A binder at this site has to cover a greasy patch on two target helices while also accommodating the charged and polar side chains around it. Burying hydrocarbon is generally favorable, but burying an unpartnered polar group is costly. The target is a NusG family transcription termination/antitermination protein from Erysipelotrichaceae, possibly a single domain of it. All structures and binding effects described here come from computer prediction, not laboratory measurement.

Target sequence: MNWYIVHVKSGKCQEIIDYLNTDQNIYAFLPKMEKWFSNSHIKEFQTSYMYPDYIFIRTSLNQEEFKMKYDDFFRSIRQMADLLEYDGMIALTSVEQMLLEKMFDNQDVIKHSTGHIVDSHLMINEGPLIGLEKRIKKIDRHKRVAILDCNIFGRIMKVPLEVISKS

The starting design is an 84-residue minibinder: SKKEAELRALDTTYRGKARNIYYNYFVSGQKTIEALEKTGLSKAEQEKIYKKAEAIFDAIRDAQLKVLNKTFGKLFAEAREKYA

Folding the sequences together gives this model.
Amino acid sequence: MNWYIVHVKSGKCQEIIDYLNTDQNIYAFLPKMEKWFSNSHIKEFQTSYMYPDYIFIRTSLNQEEFKMKYDDFFRSIRQMADLLEYDGMIALTSVEQMLLEKMFDNQDVIKHSTGHIVDSHLMINEGPLIGLEKRIKKIDRHKRVAILDCNIFGRIMKVPLEVISKS
Amino acid sequence: SKKEAELRALDTTYRGKARNIYYNYFVSGQKTIEALEKTGLSKAEQEKIYKKAEAIFDAIRDAQLKVLNKTFGKLFAEAREKYA
């Protein structure tokens, strides 16, 4: 599968998503993740948008097929949205695609993982970070995030992790 | 099966019609922006006019989708019952 990203400038996210999803080969969505929320009444993970105004596209179309089908459309709406490009490529890297494929559930949410630390070793018990332990560069237990060793759009990738015990 | 083939054919037709509705919606919006840019009006005046046009395009899209979804909702239901 190949992944592409659209930055929406006009507030027309859902309309662009609905257009793209008329194609049987395309799954376009707004990515979500569980984020830790804490106030005087509530301490829990709540689902929120990971990147407002950014559409993620998962598709079987490779970069040349996707450009052939959609370059004219994105050029015609260039005042409303941009198809993102890095180093002359619109497709995400193989590492970025592998991470996104593993971590998103079937409802477009990255759910939190749970784990524990024993003798300075992190062990993941549940969640999408199972099998990704070596990609965890840093843990913020207070914010309940794991910082990964790779970026998406040049942004540091932070994913939800609760460390339930440390010994 | 005949049921799966009929549902796929309906889905393909539905998707094509929905795609045209959205495509026309975006083309109408873009043409309006381009026409307003040729007027020499201020950005604020262009935005006011565009917002009125946008409301019309939104209403047309919604009306067309409402009719399409009602028609195809019935067709999908009939196809599912035919092979029940």

It meets the target through its first two helices. Each round makes replacements in the baseline, the best design up to that point.

## Round 1: Positions 22 and 54

Would changing tyrosine 22 to methionine and glutamate 54 to glutamine hurt the binder's grip? Yes, predicted binding is far weaker, and the baseline stays.

On the first helix, Met22 lies against target Asp18, Tyr19 and Thr22, as the tyrosine does. On the second, neutral Gln54 still touches target Lys12 but cannot keep glutamate's salt bridge. The lost charge pair is a plausible cause, though the missing ring may also matter.

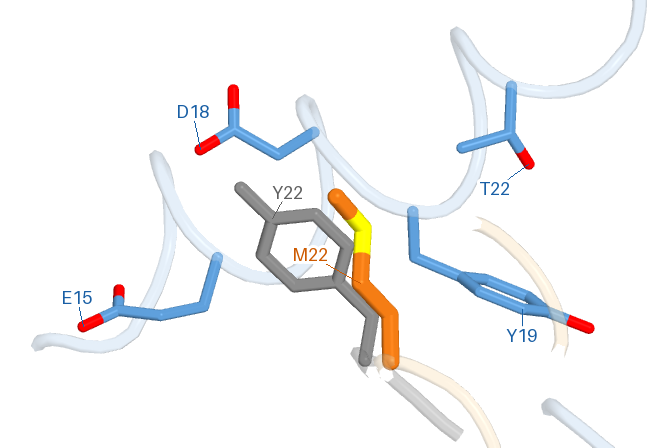
Tyrosine 22 to methionine, with the old side chain gray, the new one orange, and target Glu15, Asp18, Tyr19 and Thr22 blue. Each close-up shows one of several predicted models, with close polar atoms joined by dashes; the text goes by what most predictions agree on, which may be fewer bonds.

## Round 2: Position 25

Where does tyrosine 25 to arginine stand relative to the baseline? Far behind in predicted binding, so it is dropped.

Tyr25, on the first helix, hydrogen bonds to target Lys12 and rests against target Glu15. Arginine loses both interactions and brings its positive charge close to that lysine, which suggests repulsion.

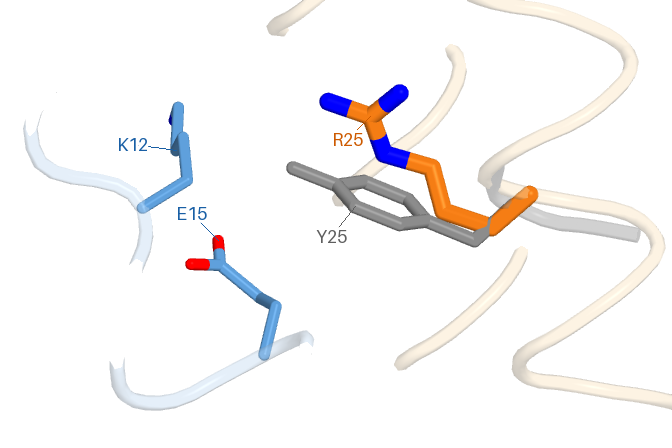
Tyrosine 25 to arginine, near target Lys12 and Glu15.

## Round 3: Position 30

Which binds more strongly, the baseline or the glutamine 30 to threonine variant? Neither; they look equivalent in the prediction, and Gln30 stays.

This first-helix glutamine leans on target Ser76. Threonine instead hydrogen bonds to that serine's backbone, while binder Ile33 gains contact with target Gln79. Either polar side chain seems to serve.

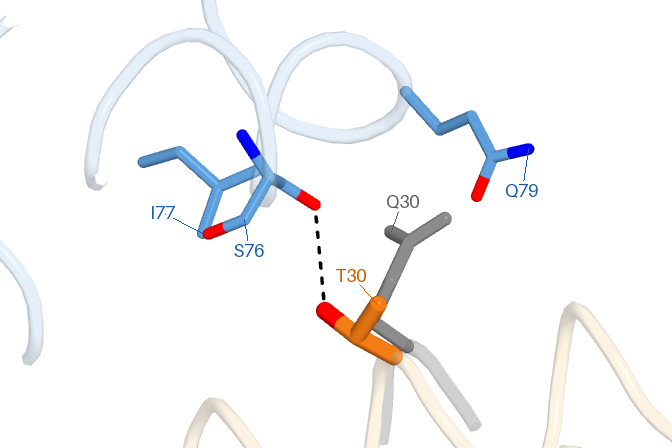
Glutamine 30 to threonine, with target Ser76, Ile77 and Gln79.

## Round 4: Position 26

Would phenylalanine 26 to glutamine loosen the binder's hold? Yes, it is expected to weaken binding and is not kept.

Phe26 reaches from the first helix to target Glu15, Ile16, Tyr19, Phe73, Ile77 and Met80. Glutamine retains only Glu15 and Phe73, and its polar amide probably suits this largely hydrophobic patch poorly. New hydrogen bonds from binder Gln30 to target Gln79 do not make up the difference.

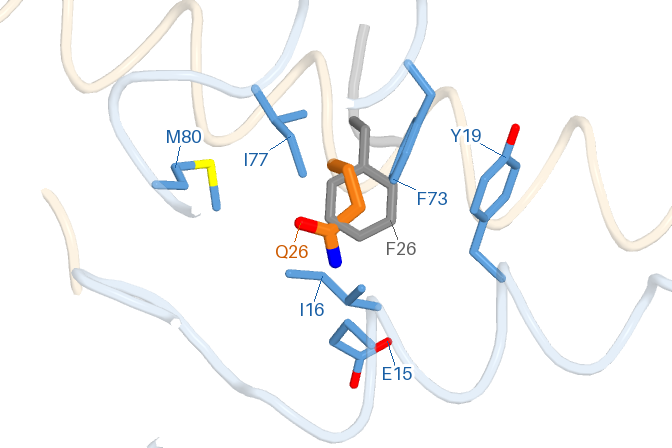
Phenylalanine 26 to glutamine, among target Glu15, Ile16, Tyr19, Phe73, Ile77 and Met80.

## Round 5: Positions 19 and 50

Where does arginine 19 to methionine, with tyrosine 50 to isoleucine, place the design? Behind the baseline in modelled binding, so both are discarded.

Arg19, on the first helix, touches target Tyr19 and hydrogen bonds to target Thr22 and Tyr70, despite lying near positive Lys69. Methionine keeps only nonpolar contact with Tyr19 and Thr22. On the second helix, Tyr50 grazes target Met80, whereas isoleucine makes no lasting contact. Either replacement could be responsible.

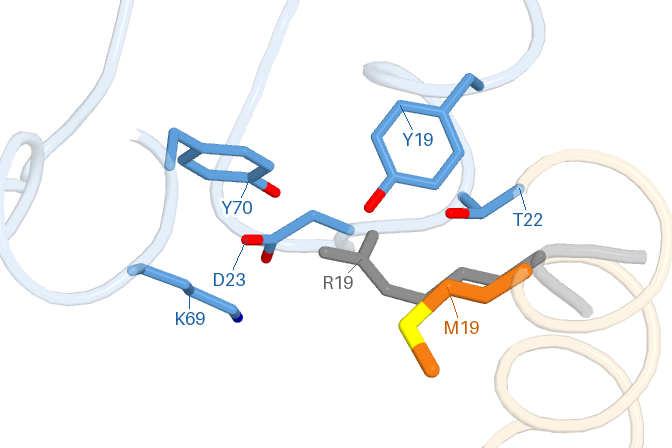
Arginine 19 to methionine, beside target Tyr19, Thr22, Lys69 and Tyr70.

## Round 6: Positions 11 and 54

Which holds the target better, the baseline or a variant with aspartate 11 to leucine and glutamate 54 to threonine? The baseline, by a large predicted margin, and it stays.

The variant has no reliable bound arrangement, so its contacts are unknown. Asp11, on the first helix, only brushes target Gln24, while Glu54 pairs with target Lys12. Suspicion again falls on losing that salt bridge, although neither round changes Glu54 alone.

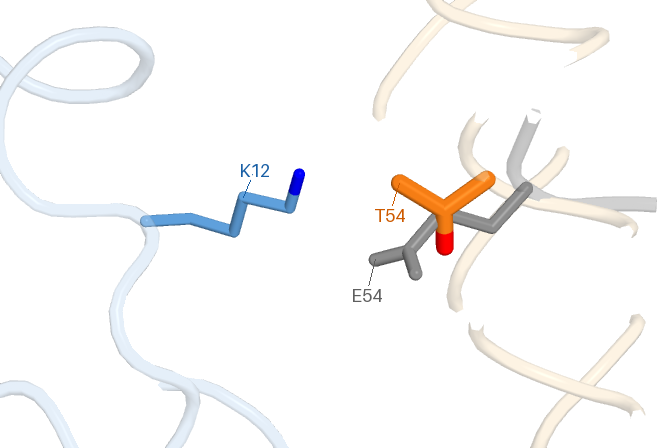
Glutamate 54 to threonine, opposite target Lys12.

## Round 7: Position 25

Would tyrosine 25 to serine hurt the binder's grip? No, it is predicted to improve it, and Ser25 enters the baseline.

Serine gives up the tyrosine's contacts with target Lys12 and Glu15 and makes no persistent ones itself. Elsewhere, binder Ile33 meets target Gln79, and binder Glu34 forms a salt bridge with target Arg78. Perhaps a small, neutral side chain lets the helix settle better, which would also fit the result with arginine.

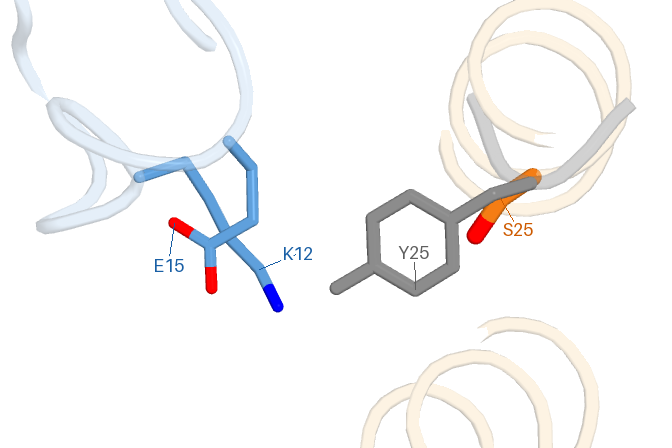
Tyrosine 25 to serine, near target Lys12 and Glu15.

## Round 8: Positions 19 and 30

Where do arginine 19 to alanine and glutamine 30 to phenylalanine leave the design? Level with the baseline in computed binding, and neither is adopted.

Ala19 still touches target Tyr19 and Thr22 but loses arginine's hydrogen bonds and its reach to Tyr70. Phe30 keeps glutamine's contact with target Ser76 and adds Arg78, whose salt bridge to binder Glu34 disappears. Gains may offset losses, or the hydrogen bonds of Arg19 may contribute little.

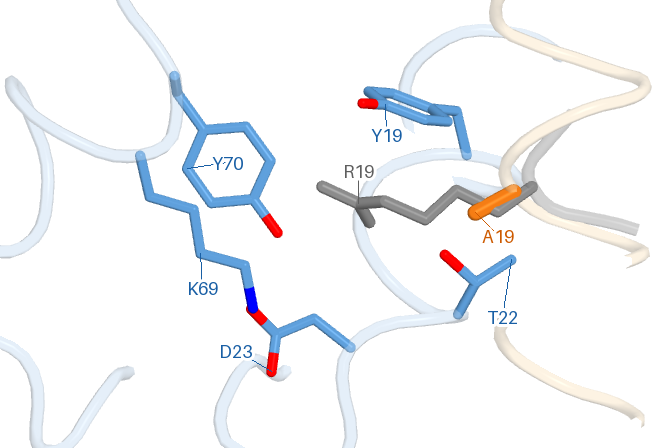
Arginine 19 to alanine, with target Tyr19, Thr22 and Tyr70.

## Round 9: Positions 19 and 29

Rank arginine 19 to histidine plus glycine 29 to leucine against the baseline: which binds more strongly? They are predicted to be about equal, so the baseline stands.

Of arginine's target partners, histidine keeps only Tyr19, and without a hydrogen bond. Further along the helix, Leu29 rests on target Met80, which glycine scarcely reaches. That hydrophobic contact might compensate, but its effect is not isolated.

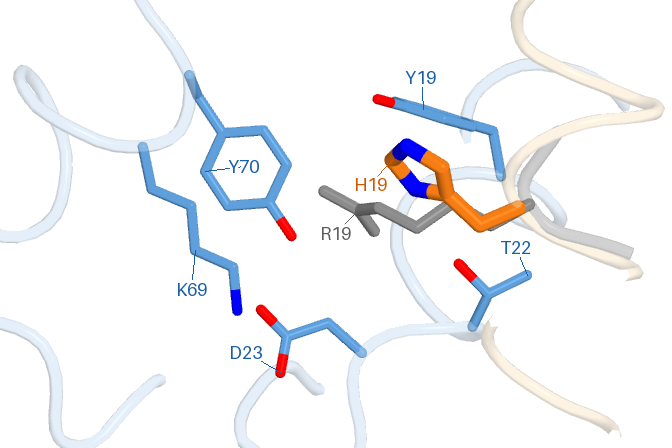
Arginine 19 to histidine, beside target Tyr19, Thr22 and Tyr70.

## Round 10: Positions 19 and 26

Would arginine 19 to phenylalanine and phenylalanine 26 to tryptophan weaken the hold? Yes, greatly, according to the prediction, and both are rejected.

No dependable complex emerges. Phenylalanine cannot supply the hydrogen bonds of Arg19, and tryptophan may be too bulky for the space Phe26 fills among target Ile16, Tyr19 and Phe73. Crowding is only a guess.

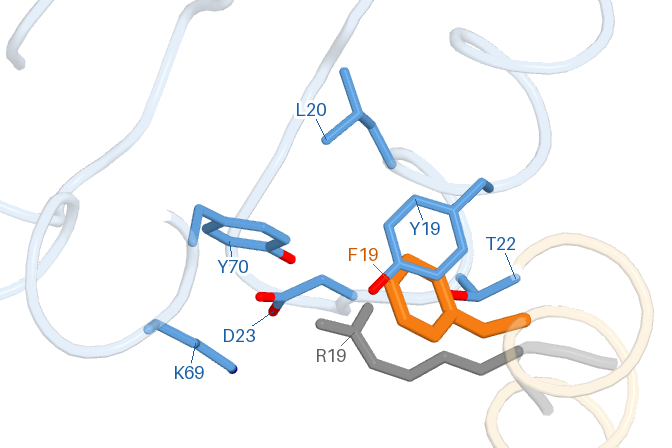
Arginine 19 to phenylalanine, with the variant laid onto the earlier design's pose near target Tyr19, Thr22 and Tyr70.

## Round 11: Positions 19 and 61

Where does arginine 19 to asparagine, with arginine 61 to leucine, stand? Far behind in expected binding, leaving the baseline unchanged.

The variant's placement is too uncertain to read contacts from. Leucine cannot reproduce the salt bridge from Arg61, on the second helix, to target Glu15. Since other designs lose Arg19 without such a drop, position 61 is the likelier cause.

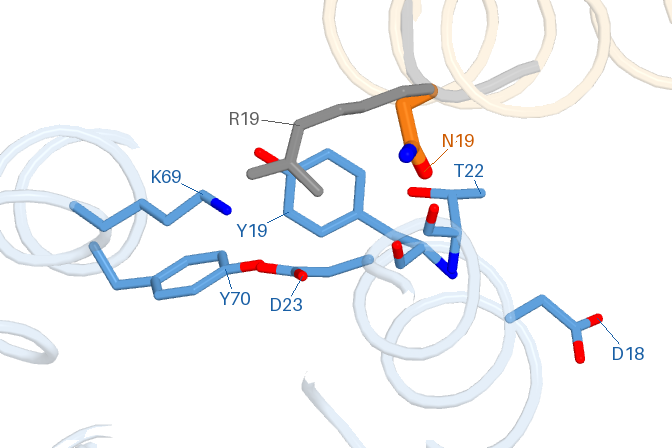
Arginine 19 to asparagine, with the variant overlaid on the earlier design's pose beside target Asp18, Tyr19, Thr22 and Tyr70.

## Round 12: Positions 34 and 61

Which binds more strongly, the baseline or a variant with glutamate 34 to leucine and arginine 61 to glycine? The baseline is predicted to be far stronger and is retained.

Neither new residue keeps a stable contact, so the salt bridges from Glu34 to target Arg78 and from Arg61 to target Glu15 both vanish. Glycine may also destabilize the helix. Round 8 loses the Glu34 bridge with no net cost, pointing tentatively to Arg61.

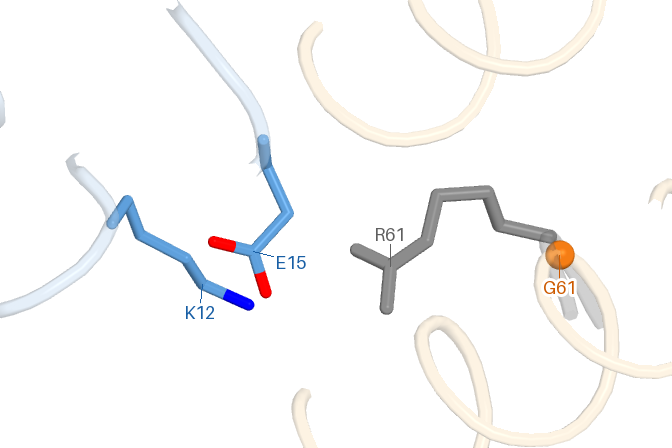
Arginine 61 to glycine, opposite target Lys12 and Glu15.

## Round 13: Positions 18 and 26

Would alanine 18 to lysine and phenylalanine 26 to arginine hurt the grip? Yes, modelled binding falls sharply, and neither is kept.

The variant cannot be placed with confidence. Lysine adds length and charge on the first helix, where Ala18 just skims target Thr22. Arginine offers a charge to the hydrophobic patch under Phe26, a likely mismatch given the glutamine result, though lysine may share the blame.

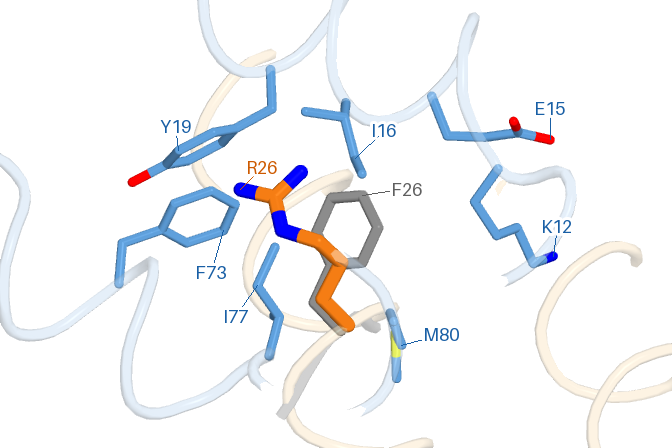
Phenylalanine 26 to arginine, with the variant laid onto the earlier design's pose among target Glu15, Ile16, Tyr19, Phe73 and Ile77.

## Round 14: Positions 26 and 27

Where do phenylalanine 26 to leucine and valine 27 to isoleucine put the design? Ahead in predicted binding, and both join the baseline.

Leucine keeps the ring's contacts with target Glu15, Ile16, Tyr19 and Phe73, giving up Ile77. Next door, Ile27 reaches target Ser76, where valine has no consistent contact. Binder Ser25 also gains a hydrogen bond to target Glu15. The patch apparently needs no aromatic ring, although the credit cannot be divided between the replacements.

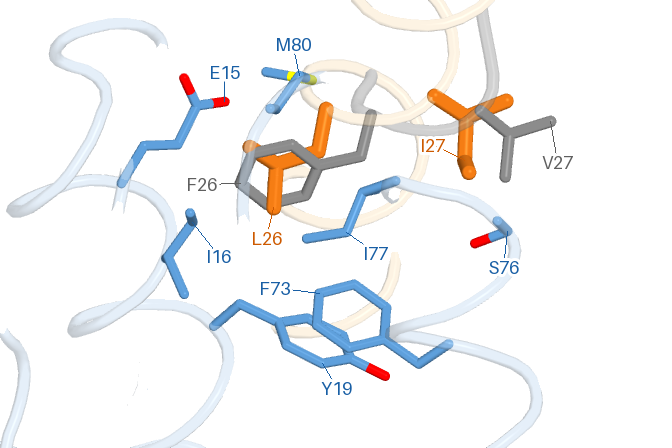
Phenylalanine 26 to leucine and valine 27 to isoleucine, with target Glu15, Ile16, Tyr19, Phe73 and Ser76.

## Round 15: Positions 18 and 19

Rank alanine 18 to valine plus arginine 19 to lysine against the baseline: which binds more strongly? The variant appears stronger in the prediction and becomes the baseline.

Val18 presses against target Thr22, which alanine hardly reaches. Lys19 keeps contact with target Tyr19 and Thr22 but gives up arginine's hydrogen bonds and Tyr70. Binder Tyr22 shifts from target Thr22 to Glu15 and regains a hydrogen bond to Asp18. Snugger packing may explain the gain, but neither replacement is tested alone.

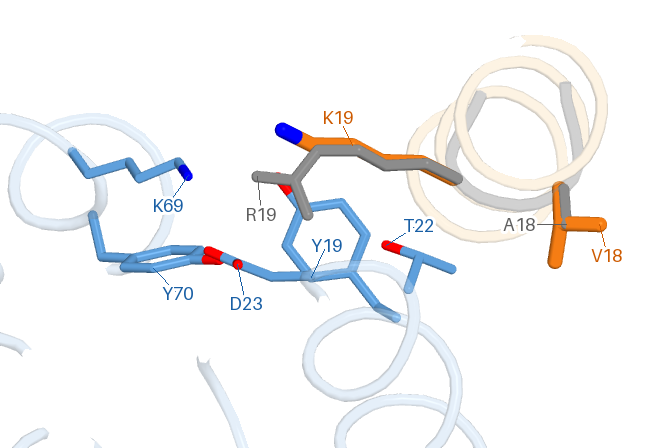
Arginine 19 to lysine and alanine 18 to valine, beside target Tyr19, Thr22 and Tyr70.

## What the target favors

The best design overall carries Val18, Lys19, Ser25, Leu26 and Ile27. It is predicted to bind far better than the start, through a confidently modelled interface.

Final sequence: SKKEAELRALDTTYRGKVKNIYYNSLISGQKTIEALEKTGLSKAEQEKIYKKAEAIFDAIRDAQLKVLNKTFGKLFAEAREKYA

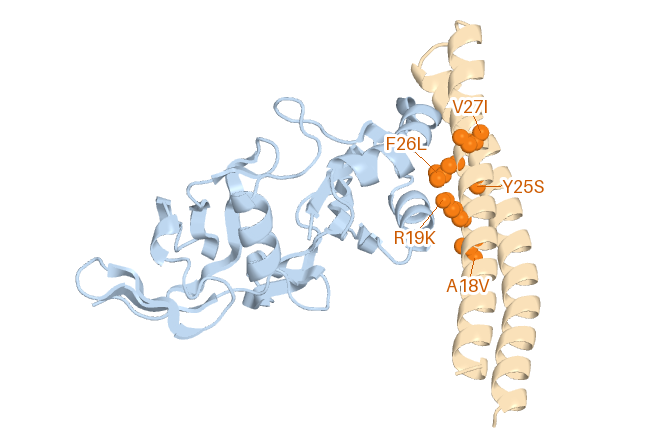
The final complex, with the target pale blue, the binder pale orange, and side chains that differ from the start as orange spheres.

The predictions favor a moderately sized hydrophobic residue at binder position 26, against target Ile16, Tyr19 and Phe73, with a small, neutral neighbor at 25. Branched hydrocarbons at 18 and 27 appear to suit target Thr22 and Ser76. Binder Tyr22 is worth retaining against target Asp18 and Tyr19, while positions 19 and 30 seem more flexible.

On the second helix, the predictions favor a negative charge at 54 for target Lys12 and a positive one at 61 for target Glu15, though this evidence comes from paired replacements. They argue against removing those charges, putting arginine at 25, or placing a polar side chain at 26. Charged or oversized residues at 26 are also probably best avoided.